Scientist: Which surface of the DifB protein does this 84-residue helical minibinder cover? Here are the sequences.

Target: MPDATDKPGPKPKKPSRAAVAKWERVRAFALDLPGATEEFPWGESVAKIHKKVFVFLGVADGSYPLGVTVKLTDEVTHTHALTAPGAEPAGYGLGRSGWVRIPLEEKGAPSAELLCDWVEESYRTIAPKKRVAELDDTRSG

Starting binder: PSRKEAVEMLKKMAEKIAKELGDPEFSKHADKYISQVEAVGANPELSDKEFYAALDEAMESFSRAVNPDDILMLLIEFRRLARQ

A model of the two together, with the target as the first chain:
Amino acid sequence: MPDATDKPGPKPKKPSRAAVAKWERVRAFALDLPGATEEFPWGESVAKIHKKVFVFLGVADGSYPLGVTVKLTDEVTHTHALTAPGAEPAGYGLGRSGWVRIPLEEKGAPSAELLCDWVEESYRTIAPKKRVAELDDTRSG
Amino acid sequence: PSRKEAVEMLKKMAEKIAKELGDPEFSKHADKYISQVEAVGANPELSDKEFYAALDEAMESFSRAVNPDDILMLLIEFRRLARQ
């Protein structure tokens, strides 16, 4: 489970329009990466490259707290992501593999730009070198 | 879903992943996980709480034995089942 620390508490409320807009921007960015595809296991959005998940996007309908989960194996980047308000390692050993869940509704949540940088880092870690090279070509300049 | 349905869903996902990977070592661990899930499903003495706790233990063992990245879709499925 990406979020093994989920606790009973007040019922989730609809996410703010700003948080949903941030989530939509991150989702669009993820799906624009070379070869990225989307699947909806049990209604939750995941983005994949060559059958490997590189970001958990979850849901934006208010049924579950809005957040994204990314794989960050670089120690500095991983530590930085864990400083985000409410961020935590993913459960079932995924945290040891570098997966970090980042809530989007917390005060001080990371910018869409920073979240997209982390999504790209996750993609670069998981995607085949050929796909990363394709991405590098679009970043030339 | 019923206990039988939950067990079948978890088994089918583990089998699908094992087929997709084609790795005999992964398949060994997947077979062990599947056997554990079957045994949990066949135990009529478990309360619902004990049933999901036993499935959680089987998942923890599987995730320790393999690269947990390889079973992400199975983990998503189990999380949804356990929250029902």
């Amino acid at each position: 489970m990406p979020d093994a620390t989920d606790k009973p508490g007040p019922k989730p409320k609809k996410p703010s329009r700003a948080a949903v807009a941030k989530w939509e921007r991150v989702r669009a960015f993820a799906l624009d990466l070379p070869g990225a595809t989307e699947e909806f296991p049990w209604g939750e959005s995941v983005a994949k490259i060559h059958k490997k998940v590189f970001v958990f996007l979850g849901v934006a309908d208010g049924s579950y707290p809005l957040g994204v989960t990314v794989k960050l194996t670089d120690e500095v980047t991983h530590t930085h992501a864990l400083t985000a308000p409410g961020a935590e390692p993913a459960g079932y050993g995924l945290g040891r593999s570098g997966w970090v869940r980042i809530p989007l509704e917390e005060k001080g949540a990371p910018s869409a730009e920073l979240l997209c940088d982390w999504v790209e880092e996750s993609y670069r870690t998981i995607a085949p070198k050929k796909r990363v090279a394709e991405l590098d070509d679009t970043r030339s300049g | 879903p019923s206990r039988k349905e939950a067990v079948e869903m978890l088994k089918k996902m583990a089998e699908k992943i094992a087929k997709e990977l084609g790795d005999p070592e992964f398949s060994k661990h997947a077979d062990k996980y599947i056997s554990q899930v079957e045994a949990v499903g066949a135990n009529p003495e478990l309360s619902d709480k004990e049933f999901y706790a036993a499935l959680d233990e089987a998942m923890e063992s599987f995730s320790r034995a393999v690269n947990p990245d390889d079973i992400l879709m199975l983990l998503i499925e189990f999380r949804r089942l356990a929250r029902q």

Colleague: It covers a patch of target strands bearing V53, F56, K71 and W99, along with the loop residues P41, W42, Y64, Y92 and G93 and the helical L94. The binder's fourth helix makes most of the contact, while its third lies against target Y92. Every structure and outcome here is a computed prediction, with no laboratory measurement behind it. Each trial is compared with the best design so far, the parent.

Scientist: Binder R79, in helix 4, hydrogen-bonds to target Y64. What does R79->W do?

Colleague: It ranks about level with the parent, which stays. The tryptophan rests against target M1 and P2, while binder L72 loses touch with target F56 and L94. The new contacts may simply offset the lost ones.

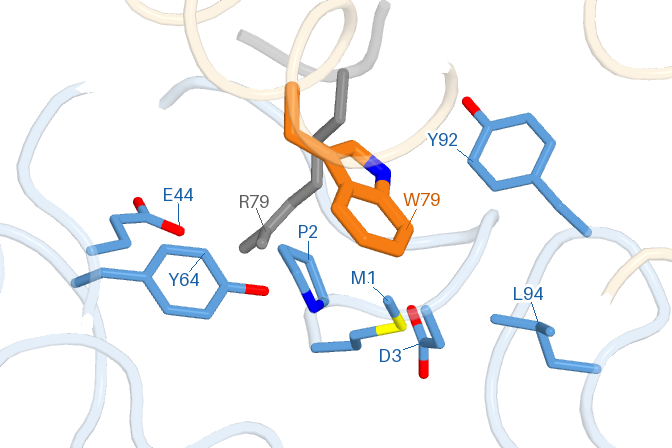
R79->W, with the old side chain gray, the new one orange, and target residues including M1, P2 and Y64 blue. These views use one predicted model apiece and draw its polar contacts as dashes; the description keeps to bonds found in a majority of the models.

Scientist: On the same helix, binder E77 lies against target W42. How about E77->L?

Colleague: The modelled interface improves, and this becomes the parent. Leucine still meets target W42, binder M13 and I76 join it there, and binder D69 gains a hydrogen bond to target S97. A nonpolar side chain probably suits the indole ring better than a carboxylate, which is costly to remove from water.

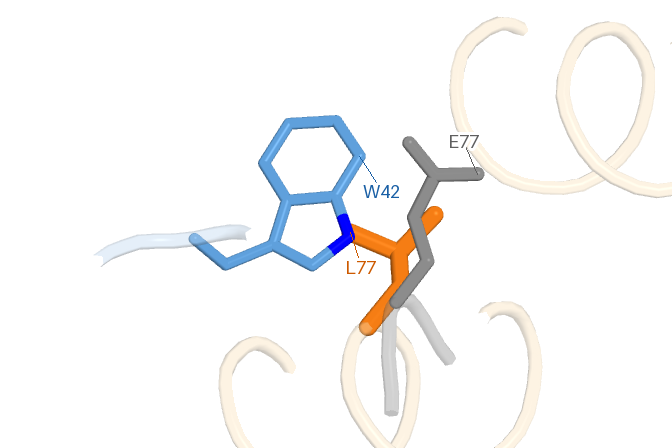
E77->L beside target W42.

Scientist: Binder L75, also in helix 4, touches target Y92 and L94. What comes of L75->I?

Colleague: The variant is expected to be a stronger binder, so it is carried forward. Isoleucine keeps the same partners, while binder R79 comes against target Y92 and gives up a salt bridge to target E44. The contacts don't clearly explain the gain, though branching nearer the backbone may fit better.

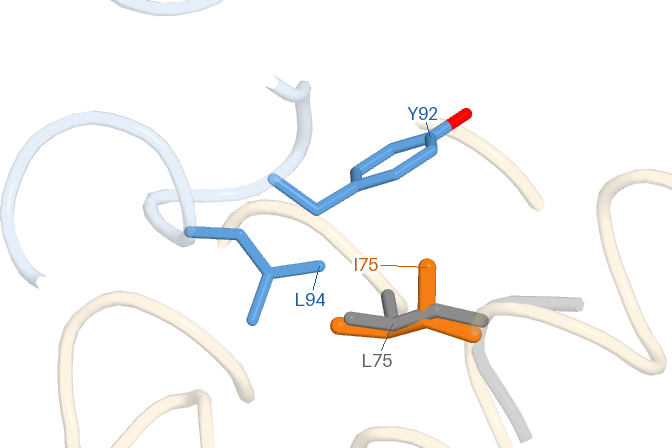
L75->I with target Y92 and L94.

Scientist: In helix 3, binder S63 sits against target Y92 and hydrogen-bonds to its backbone. What happens with S63->Y?

Colleague: It ranks far lower and is dropped. The binder can no longer be placed reliably, so there are no new contacts to describe. Perhaps a ring cannot fit where serine approaches the target loop so closely.

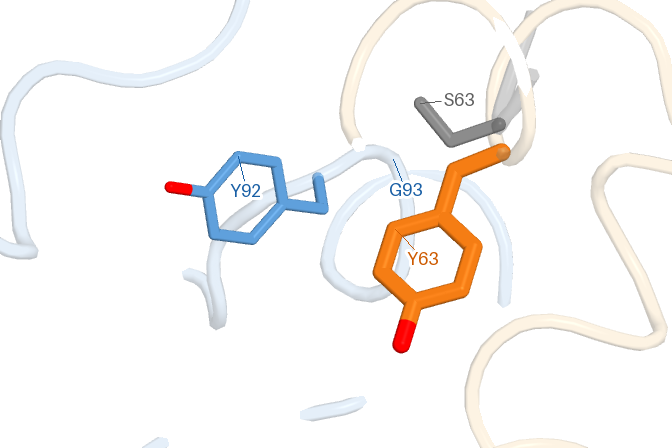
S63->Y laid onto the parent's pose, near target Y92 and G93.

Scientist: Back in helix 4, binder M73 contacts target P41. How does M73->L fare?

Colleague: That substitution is predicted to be advantageous and joins the parent. The binder shifts, and leucine settles among target W42, V53 and F56. Binder D69 now leans on target W99, and binder R80 on target Y64. Filling that hydrophobic patch with a compact side chain plausibly outweighs the costs: binder R83 loses its salt bridge to target E44, and binder K16 nears the similarly charged target K48.

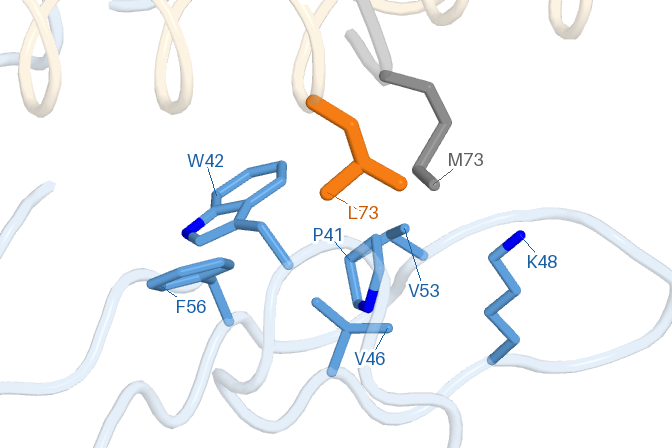
M73->L among target P41, W42, V53 and F56.

Scientist: Binder D69, early in helix 4, forms a salt bridge with target K71 and hydrogen bonds with target S97 and W99. What about D69->L?

Colleague: The modelled interface deteriorates sharply, and aspartate stays. No dependable binding arrangement emerges. Leucine can neither pair with a charge nor accept side-chain hydrogen bonds, so it probably leaves those polar target groups unsatisfied.

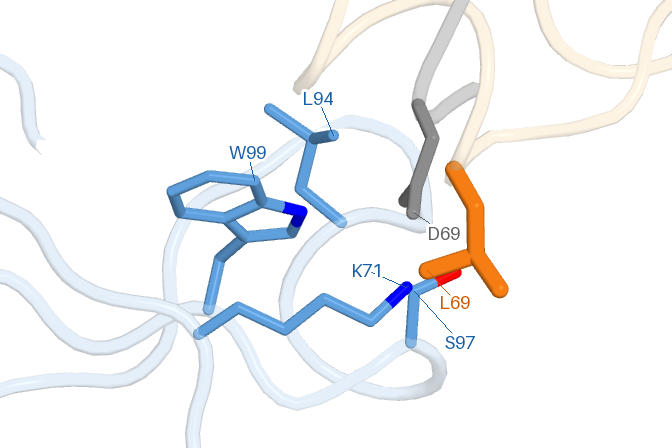
D69->L superimposed on the parent's pose, with target K71, S97 and W99.

Scientist: In this parent, binder S63 still adjoins target Y92. What is the outcome of S63->F?

Colleague: It is expected to be a much weaker binder and is not kept. Its placement is uncertain, as with tyrosine, which suggests that the trouble is bulk rather than tyrosine's hydroxyl.

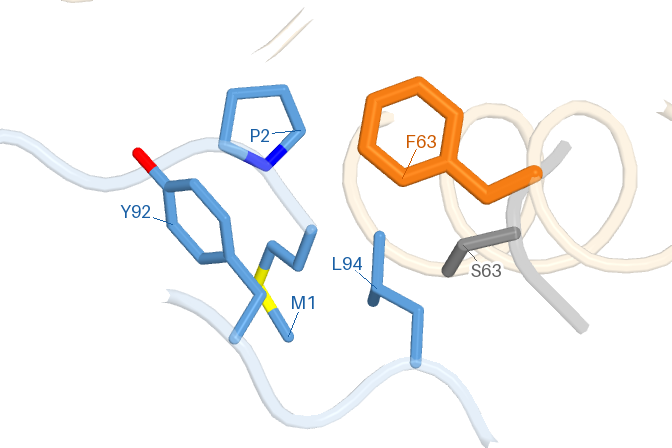
S63->F with target M1, P2, Y92 and L94.

Scientist: Binder L77 rests on target W42. What does L77->Y change?

Colleague: The ranking hardly moves, so leucine remains. Tyrosine also meets target W42. Binder K16 moves away from target K48, but binder D69 fits less closely against target W99 and binder L73 leaves target F56. These changes may cancel out.

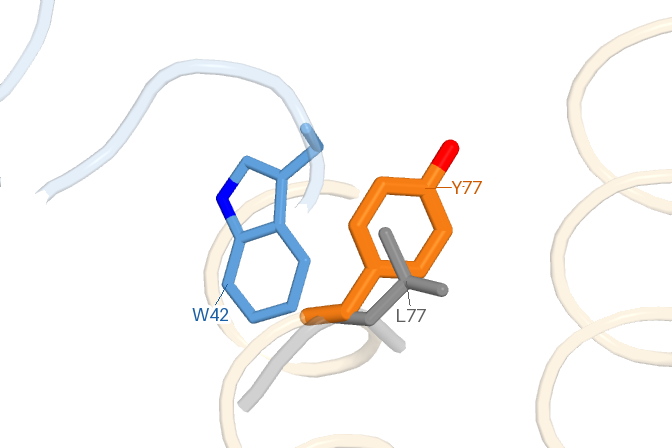
L77->Y next to target W42.

Scientist: And L77->F, replacing that same leucine against target W42?

Colleague: It is predicted to be tolerated, with no gain, and the parent stands. Phenylalanine keeps the contact, and binder K16 again parts from target K48. The position seems to want a largely nonpolar side chain, with no bonus for a ring.

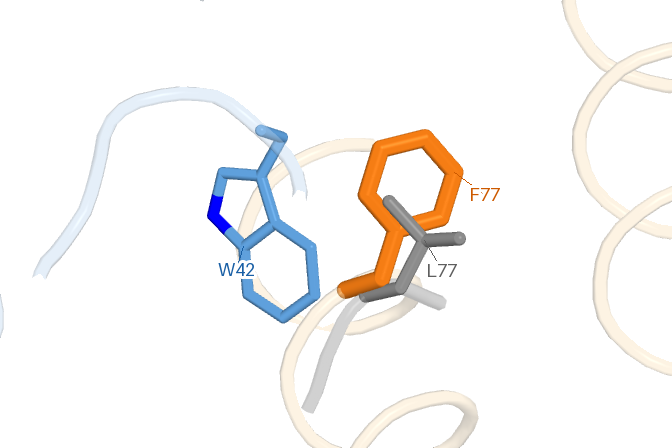
L77->F alongside target W42.

Scientist: Binder M13 reaches target W42 from helix 1. How does M13->I compare?

Colleague: It ranks about the same, and methionine is retained. Isoleucine still touches target W42, as binder M9 now does, while binder D69 loosens against target W99. Either hydrophobic side chain appears adequate here.

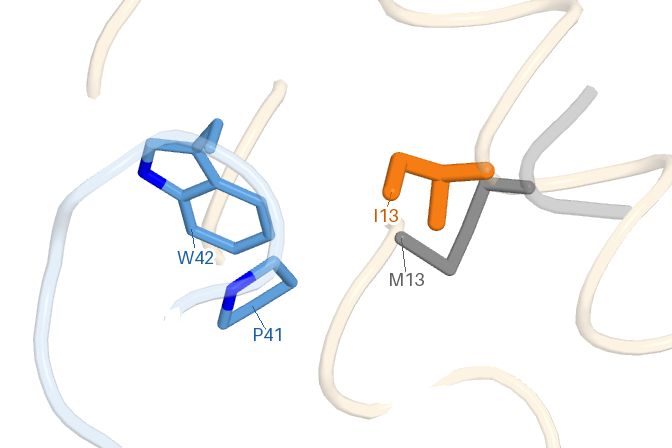
M13->I near target P41 and W42.

Scientist: Binder R79 now lies against target P2. What follows from R79->E?

Colleague: This is expected to help, and the variant becomes the parent. Glutamate lies along target Y92 and forms a salt bridge with target R101. Charge pairing is the likely reason, since merely removing the positive charge with tryptophan brings no gain, albeit in an earlier parent.

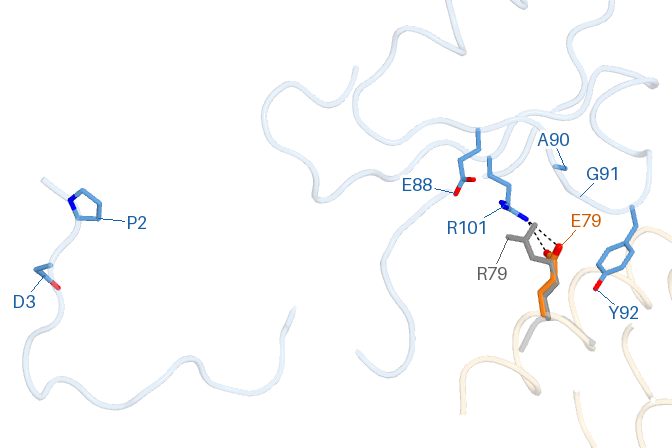
R79->E with target residues including P2, Y92 and R101.

Scientist: What about S63->T, where the binder's serine meets target Y92?

Colleague: It is predicted to be severely damaging, so serine stays. Threonine touches target Y92 and even hydrogen-bonds to its backbone, but the binder shifts. Binder D69 loses its hydrogen bond to target S97, and binder R80 leaves target F56. Taken with the aromatic substitutions, this suggests that even an extra methyl group is too much here.

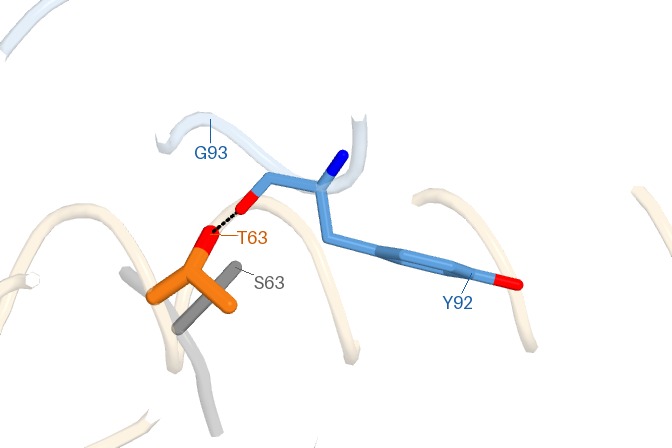
S63->T beside target Y92 and G93.

Scientist: Binder E60, a turn away in helix 3, also contacts target Y92. What does E60->A do?

Colleague: The design ranks far lower and is set aside. Alanine makes no consistent contact with the target, and the binder moves. Glutamate's longer side chain probably braces the tyrosine in a way a methyl group cannot, so a charged residue may matter for its shape.

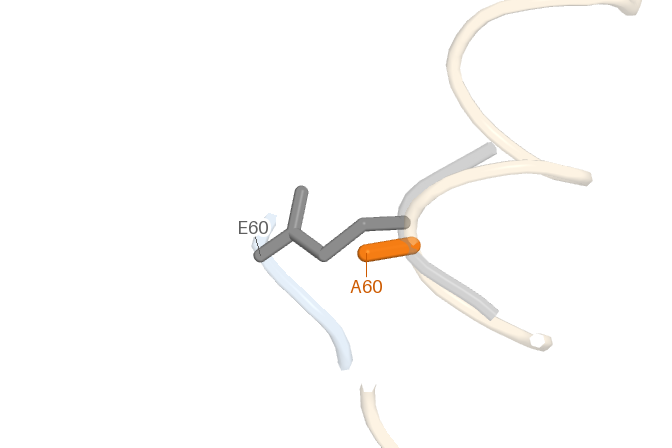
E60->A, with the old binder laid onto the new pose and no target residue near enough to draw.

Scientist: Binder P68, near the start of helix 4, nestles against target G93 and L94. How does P68->I turn out?

Colleague: It is expected to hurt badly, and the parent is unchanged. The prediction finds no convincing way to seat the binder. Proline's compact ring may fit closely against the target's glycine, and its constrained backbone may help define the start of the helix.

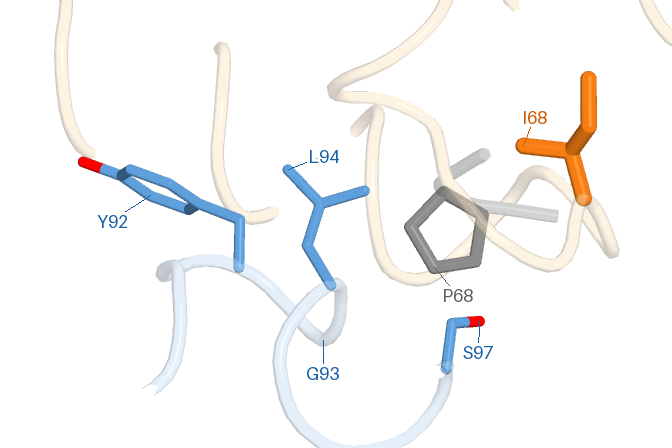
P68->I overlaid on the parent's pose, with target Y92, G93, L94 and S97.

Scientist: What if that proline beside target G93 and L94 becomes polar, with P68->Q?

Colleague: A much weaker binder is expected, so proline is kept. Again the placement is unreliable. With polar and nonpolar replacements faring alike, shape or rigidity seems more important than polarity.

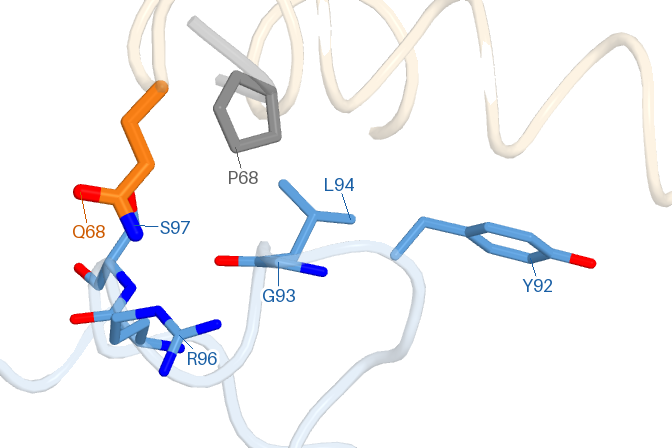
P68->Q placed on the parent's pose, near target G93, L94 and R96.

Scientist: And P68->W, at that same contact with target G93 and L94?

Colleague: The modelled interface deteriorates greatly, and the substitution is discarded. Tryptophan touches target G93 and R96 but not L94. Binder S63 parts from target Y92, and binder R80 from target F56. Binder K16 and E20 gain salt bridges to target E39 and K48, respectively, though binder E20 also approaches the negative target E39. These additions apparently cannot replace proline's close fit.

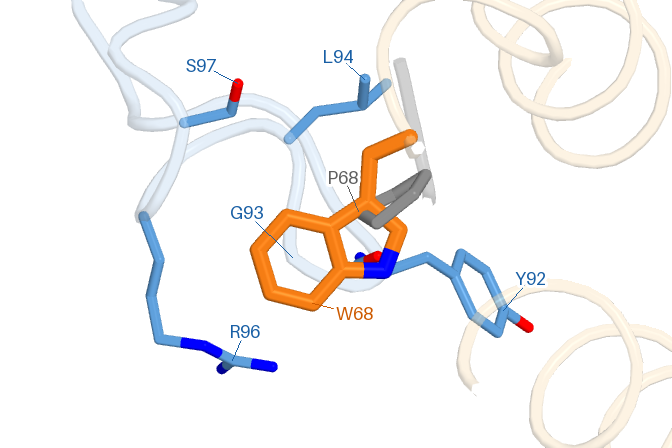
P68->W with target G93, L94 and R96.

Scientist: Binder M9, in helix 1, only grazes target W42. What is the effect of M9->Q?

Colleague: It is predicted to be tolerated, ranking about level, so the parent stays. Glutamine has no lasting contact with the target, and methionine probably contributes too little there to be missed.

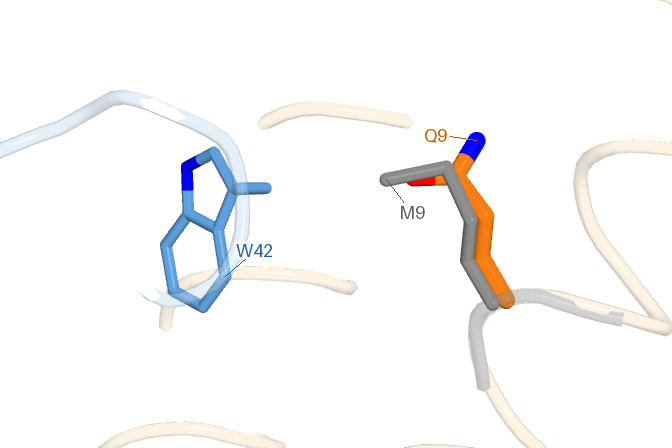
M9->Q near target W42.

Scientist: Which design ranks highest overall?

Colleague: The one carrying M73->L/L75->I/E77->L/R79->E. It ranks far higher than the start, and its interface is predicted with confidence.

Its sequence: PSRKEAVEMLKKMAEKIAKELGDPEFSKHADKYISQVEAVGANPELSDKEFYAALDEAMESFSRAVNPDDILLLIILFERLARQ

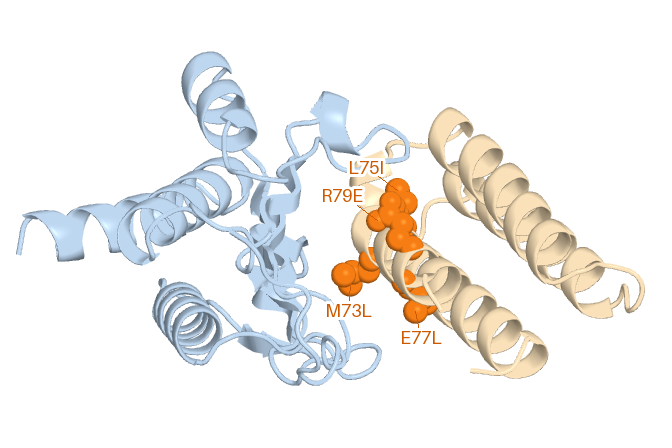
The whole final complex, with the target pale blue, the binder pale orange, and side chains that differ from the start as orange spheres.

Scientist: So what does this target want from a binder?

Colleague: The predictions favor a hydrophobic face on helix 4. Binder L72, L73 and I76 together cover target W42, V46, V53, F56, L94 and W99, with leucine preferred to methionine at binder position 73. Against target W42, binder position 77 does better with leucine than glutamate, and phenylalanine or tyrosine serves about as well as leucine. Binder positions 9 and 13 accept the substitutions tried.

They also favor surrounding target Y92 with binder D56, M59, E60, S63, I75, F78 and E79, with isoleucine preferred to leucine at 75. Acidic side chains suit the positions facing the target's positive charges: binder D69 pairs with target K71, and binder E79 with target R101.

In the binder, the predictions argue against enlarging S63, trimming E60 to alanine, making D69 hydrophobic or replacing P68. Extra bulk brings no predicted benefit where it is tried, and beside the target's Y92 and G93 loop, the small serine and compact proline are favored.